Interface edits in a minibinder against a MarR-type protein

The starting design was a helical minibinder of 71 residues, modelled against a largely helical surface of an HTH marR-type domain-containing protein from Alphaproteobacteria. Nothing was measured: all structures and outcomes here are computed predictions.

Target sequence: MDSFQEAELNRFITFRIARLHAKLNIQAAKLLAETAGLSLTQWRIIALLGNMGQCNSSDLVRVSAMDKGLLSRRLKSLVQEGLVVSMVDRSDSRVHPLRLSAKGRRLFEETLPHTRRRQAAIRASLTDEELETLFTIFEKLDRAAELTEFD

Starting binder sequence: MEEVDLDDPKDLEAAAARLFFGGPKELEEWRAALDEEDGAVRSFLMEFEAYLERVKRDPKLRESLARWARR

Binder F20 in helix 1 lay against target L9 and F15. Binder W30 and A33 in helix 2, with A40, V41 and F44 in helix 3, covered the target's helical face from F15 to I26. In the loop between those helices, binder E37 reached target R73 and R74, and binder D38 met target N25. Binder W68 in helix 4 rested on target A7. Each variant below was made from, and compared with, the best design so far, called the parent sequence. Edits always name binder positions.

The first variant was E37D+L61R. Binder E37 had packed against target L70 and formed salt bridges with target R73 and R74, while binder L61 in helix 4 grazed target E6. The variant was predicted to outperform the starting design in binding and became the parent sequence. The shorter D37 kept target L70 and R74, binder R61 brushed target F4 and E6, and binder L19, Y51 and L65 gained contacts with target E6. The binder may have settled more closely, but neither edit can be credited alone.

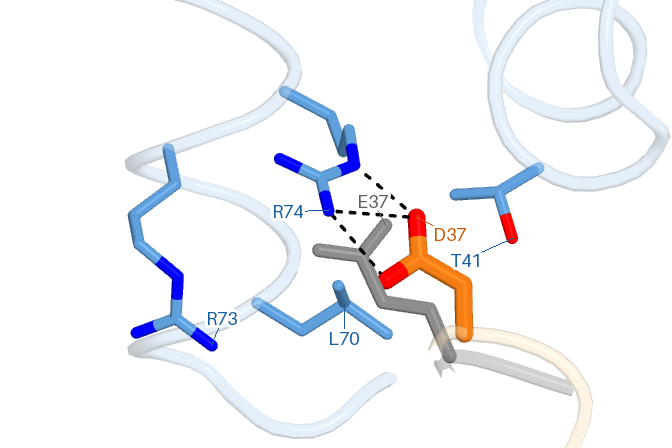
Binder E37D near target T41, L70, R73 and R74, with the old side chain gray, the new one orange and target residues blue. In every panel, a dashed line is a polar contact in that particular model; only those that persist from model to model count as bonds in the text.

In D38F+E47Q+R61L, binder D38 had hydrogen-bonded to target N25, binder E47 in helix 3 had skimmed target F15, and binder R61 had brushed target F4 and E6. Predicted target engagement was greatly reduced, and the edits were dropped. No reliable pose emerged. Replacing a hydrogen-bonding carboxylate with a bulky ring at position 38 is one plausible cause.

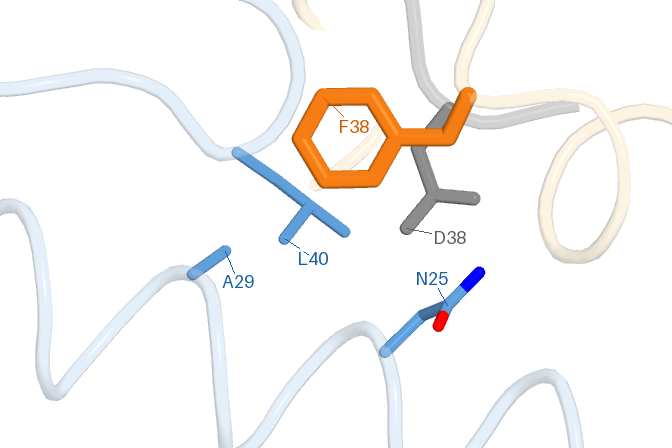
Binder D38F near target N25, A29 and L40.

A33T+S64K changed binder A33, which lay on target I26, and binder S64 in helix 4, which hydrogen-bonded to the side chain and backbone of target E6. Modelled binding went down, so the parent sequence stood. Binder T33 still met target I26, but binder K64 found no lasting partner. Binder L19 lost target E6, and binder F20 and W30 lost contacts with target R19. Removing the serine's short-range hydrogen bonds may have contributed.

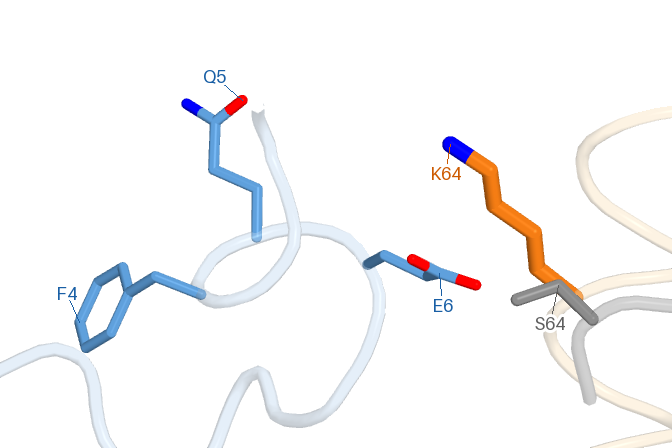
Binder S64K near target F4, Q5 and E6.

D37E+F44L altered the aspartate that met target L70 and R74, and the ring that covered target F15, A18 and R19. The prediction was a far worse binder, which was not kept. It could not be placed with confidence, so the effects of a longer acid and a smaller hydrophobic side chain could not be separated.

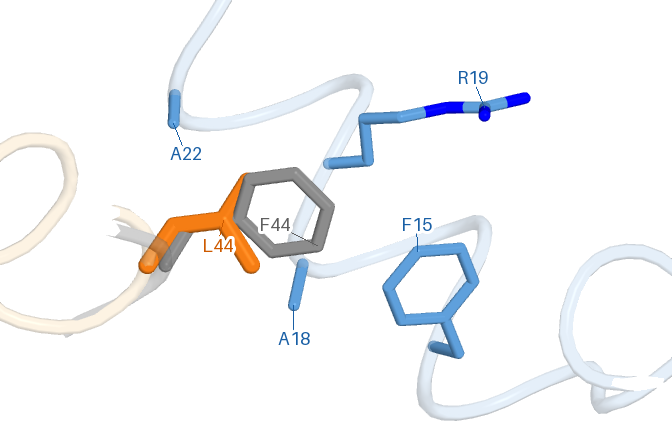
Binder F44L near target F15, A18, R19 and A22.

In W30L+A40S+Y51F, binder W30 had spanned target R19, A22, K23 and I26, binder A40 had sat against target H21 and A22, and binder Y51 in helix 3 had hydrogen-bonded to target E6. The edits were predicted to render the binder far less potent at binding and were discarded. The pose was uncertain. Lost aromatic surface, a polar group in a snug site and the missing tyrosine hydroxyl could each have mattered.

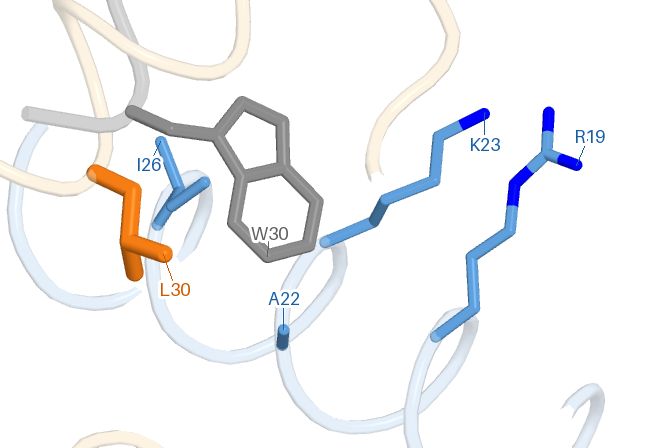
Binder W30L near target R19, A22, K23 and I26.

A40V+F44M+R67K+R71W changed the helix 3 pair lying on target F15, A18, R19, H21 and A22. Binder R67 in helix 4 had no stable contact, and the binder's terminal R71 grazed target A7. This variant fell far short of the parent sequence in predicted binding and was set aside. It had no dependable pose, perhaps because valine crowded the alanine's site or methionine lacked the ring's flat surface.

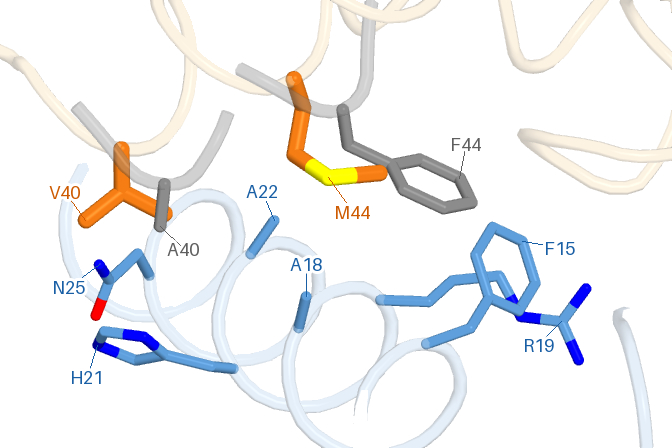
Binder F44M and A40V near target F15, A18, R19, H21, A22 and N25.

A40I+F44V+Y51V+L65Q changed the same pair, along with binder Y51 and helix 4 residue L65, both of which touched target E6. Computed engagement was sharply reduced, leaving the parent sequence unchanged. The new contacts could not be trusted. Side chains branched at the beta carbon tend to suit helices poorly, so these may have disturbed binder helix 3 as well as its fit.

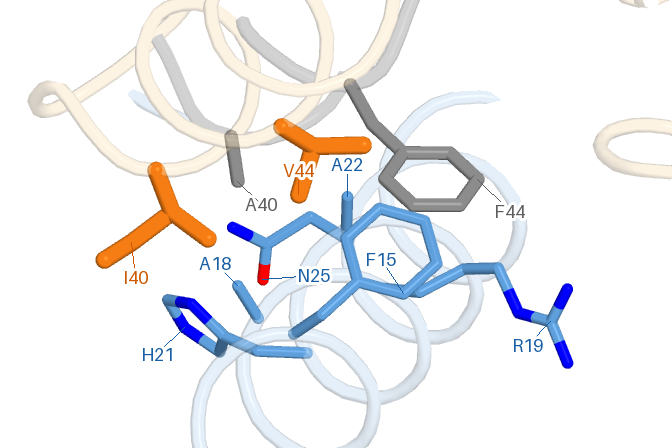
Binder F44V and A40I near target F15, A18, R19, H21, A22 and N25.

L34R+M46G+A50T+K60E involved binder L34 in the loop after helix 2, M46 and A50 in helix 3, and K60 in helix 4, none in sustained contact with the target. Predicted binding went up, and all four edits were carried forward. The new residues made no lasting contacts either, but binder D37 left target L70 and gained hydrogen bonds to target S39 and to the side chain and backbone of target T41. The loop may have shifted indirectly, though the contacts do not show which edit was responsible.

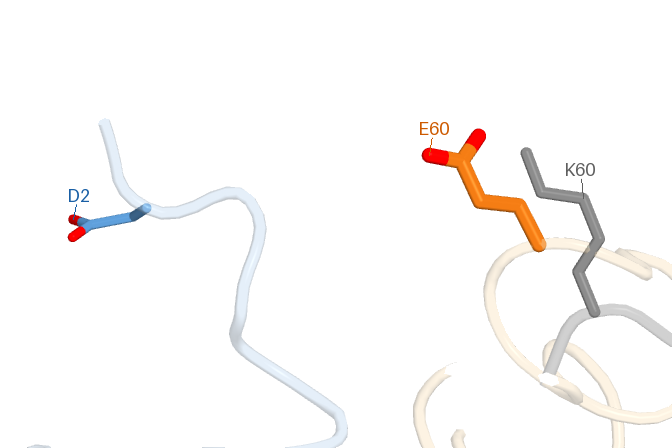
Binder K60E shown with target D2.

In F20Y+D37N, binder F20 had packed against target L9 and F15 and made a backbone hydrogen bond to target R19. Binder D37 had bonded to target S39 and T41 and paired with target R74. The result was a far worse binder in the prediction, and it was dropped. Binder Y20 kept the old contacts, whereas N37 only skimmed target A29, T41, L70 and R74. Contacts around target E6 also rearranged. Loss of the negative charge is a likely cause, although the added hydroxyl may share the blame.

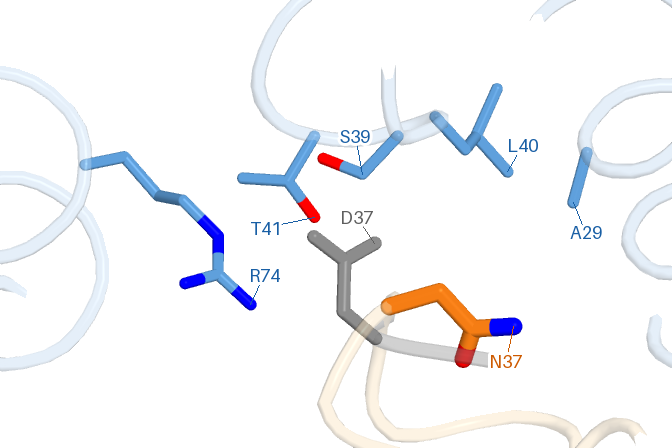
Binder D37N near target A29, S39, L40, T41 and R74.

R34L+D37E+T50A+R61L restored four starting residues. Binder R34 and T50 had no regular target partners, binder D37 held target S39, T41 and R74, and binder R61 by now formed a salt bridge with target E6. The edits were expected to make binding weaker and were not retained. Binder E37 met target L70 and kept the bridge to target R74, but lacked the hydrogen bonds. Binder L61 lost target E6, and binder D38 lost a salt bridge with target R44. Glutamate may be too long for the aspartate's hydrogen-bond geometry.

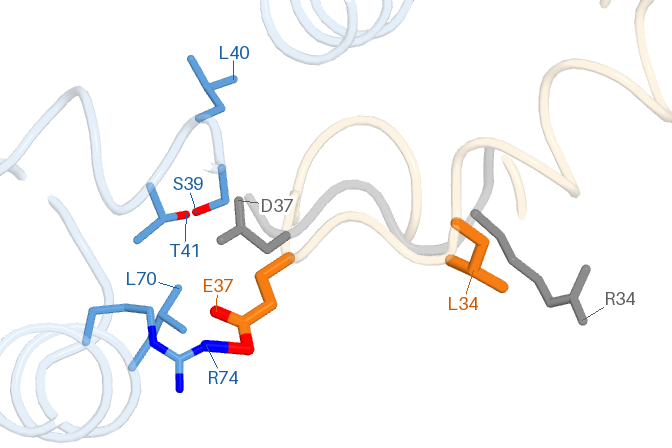
Binder D37E and R34L shown with target S39, L40, T41, L70 and R74.

L19E+D37L replaced a helix 1 leucine resting on target L9 and the aspartate held by target S39, T41 and R74. The variant greatly underperformed the parent sequence in modelled binding and was discarded. No credible pose was found. Both edits plausibly mismatched their sites, putting charge against a hydrophobic residue and hydrocarbon among polar ones.

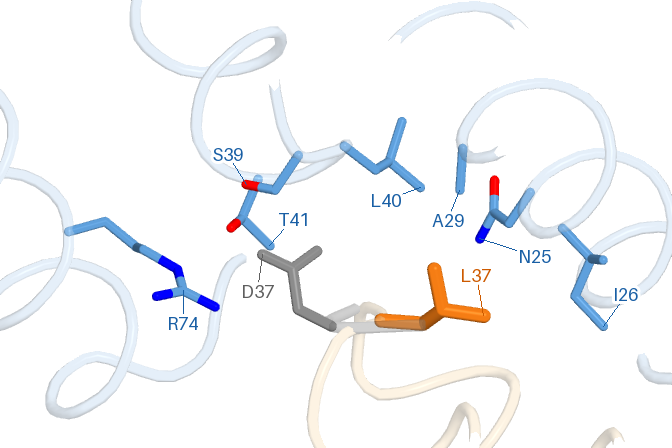
Binder D37L near target N25, I26, A29, S39, L40, T41 and R74.

D37S changed only that aspartate, with its links to target S39, T41 and R74. Predicted engagement was reduced, and the aspartate stayed. Binder S37 merely brushed target N25, L40 and T41. This isolated edit suggests that a small neutral hydroxyl cannot replace a carboxylate that accepts hydrogen bonds while pairing with arginine.

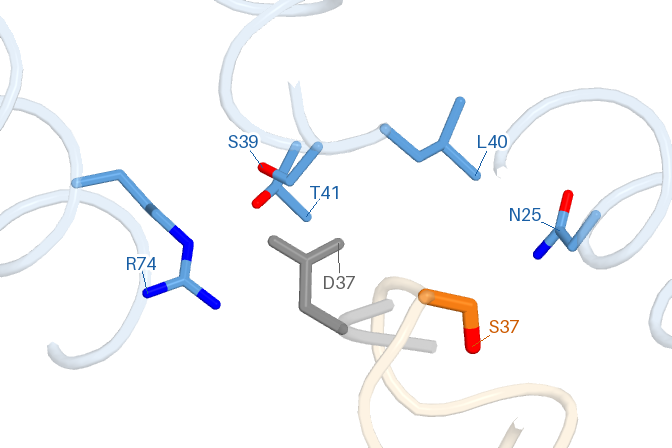
Binder D37S near target N25, S39, L40, T41 and R74.

W30F replaced the helix 2 tryptophan lying across target R19, A22, K23 and I26. Computed binding went up, and the edit joined the parent sequence. Binder F30 kept target A22, K23 and I26 but no longer reached target R19, while binder S64 gained a hydrogen bond to target E6. The smaller ring may have fitted more easily while still covering the nonpolar patch.

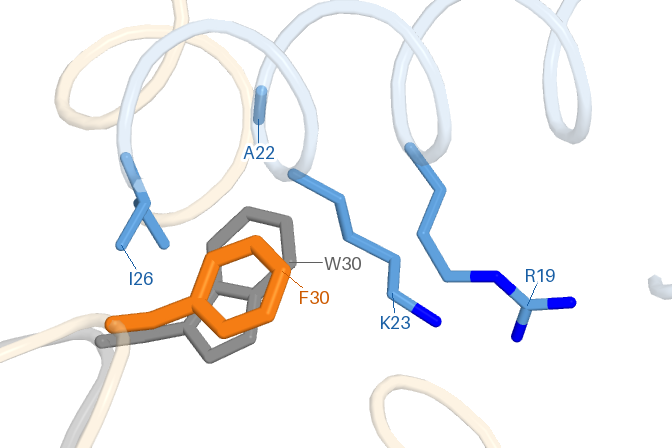
Binder W30F near target R19, A22, K23 and I26.

In L6P+R31E+A33N, only binder A33 had a steady partner, target I26. Binder L6 lay in the opening loop and R31 in helix 2. The prediction was a better binder, and all three edits were kept. Binder N33 still lay on target I26, and binder P6 and E31 made no stable contact. Binder E29 gained a salt bridge with target K30, and binder D38 came against target L40. A more negative helix 2 may have suited the target's lysine, but no edit was isolated.

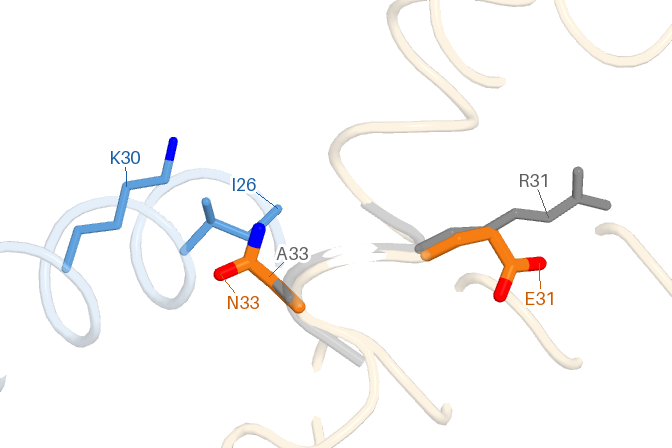
Binder A33N and R31E shown with target I26 and K30.

F44L, now on its own, replaced the ring against target F15, A18 and R19. It was predicted to leave the binder less potent at binding, so phenylalanine remained. Binder L44 touched target F15 and R19 but not A18, and binder D38 lost target L40. Leucine probably left the space over the small target alanine unfilled.

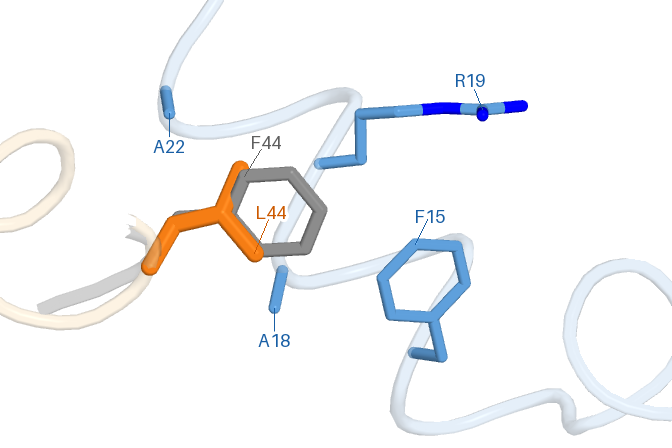
Binder F44L near target F15, A18, R19 and A22.

In F30Y+V41Q+W68D+R71Y, binder F30 and V41 had shared target A22 and I26, with the ring also on target K23. Binder W68 had covered target E6 and A7, and binder R71 had no lasting contact. The variant trailed the parent sequence by a wide margin in predicted binding and was dropped. Its placement was unreliable. Adding polar groups at several packing positions is a reasonable explanation.

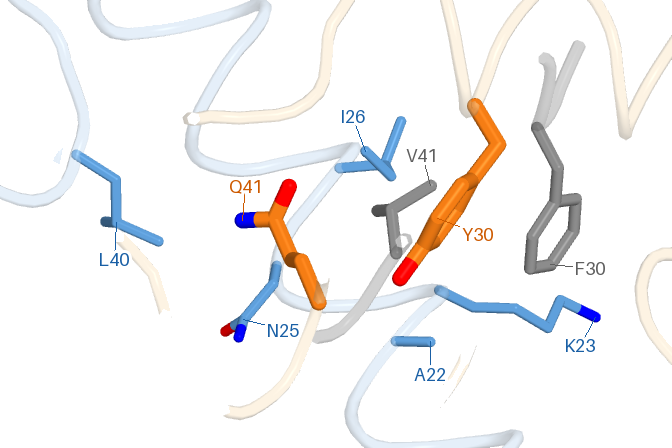
Binder F30Y and V41Q near target A22, K23, N25, I26 and L40.

The best design overall carried L6P+W30F+R31E+A33N+L34R+E37D+M46G+A50T+K60E+L61R. It was predicted to bind far better than the starting design, with a confidently modelled interface.

Final binder sequence: MEEVDPDDPKDLEAAAARLFFGGPKELEEFEANRDEDDGAVRSFLGEFETYLERVKRDPERRESLARWARR

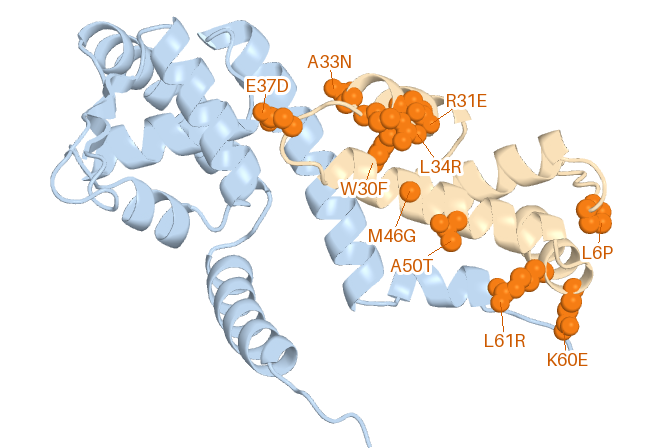
The whole final complex, with the target pale blue, the binder pale orange and side chains that differ from the start as orange spheres.

The predictions favor a hydrophobic centre on the binder: L19 and F20 against target L9, F44 over target F15, A18 and R19, and binder F30, A40 and V41 around target A22. Single edits support phenylalanine over tryptophan at binder position 30 and over leucine at 44. The case for a small residue at 40 and nonpolar ones at 19 and 41 rests on combined edits.

Beside this centre, they favor an acidic binder loop, above all D37 facing target S39, T41 and R74, with binder D38 meeting target H21, N25 and R44 and binder E36 meeting target N25. At the edges, the favored design pairs binder E29 with target K30, offers target E6 the hydroxyls of binder Y51 and S64, and packs binder L65 and W68 against that same glutamate. The predictions argue against neutralizing or lengthening binder D37 and against removing the ring at 44. Less certainly, they also disfavor bulk at binder positions 38 and 40, polar replacements in the hydrophobic centre, and loss of the hydroxyls facing target E6.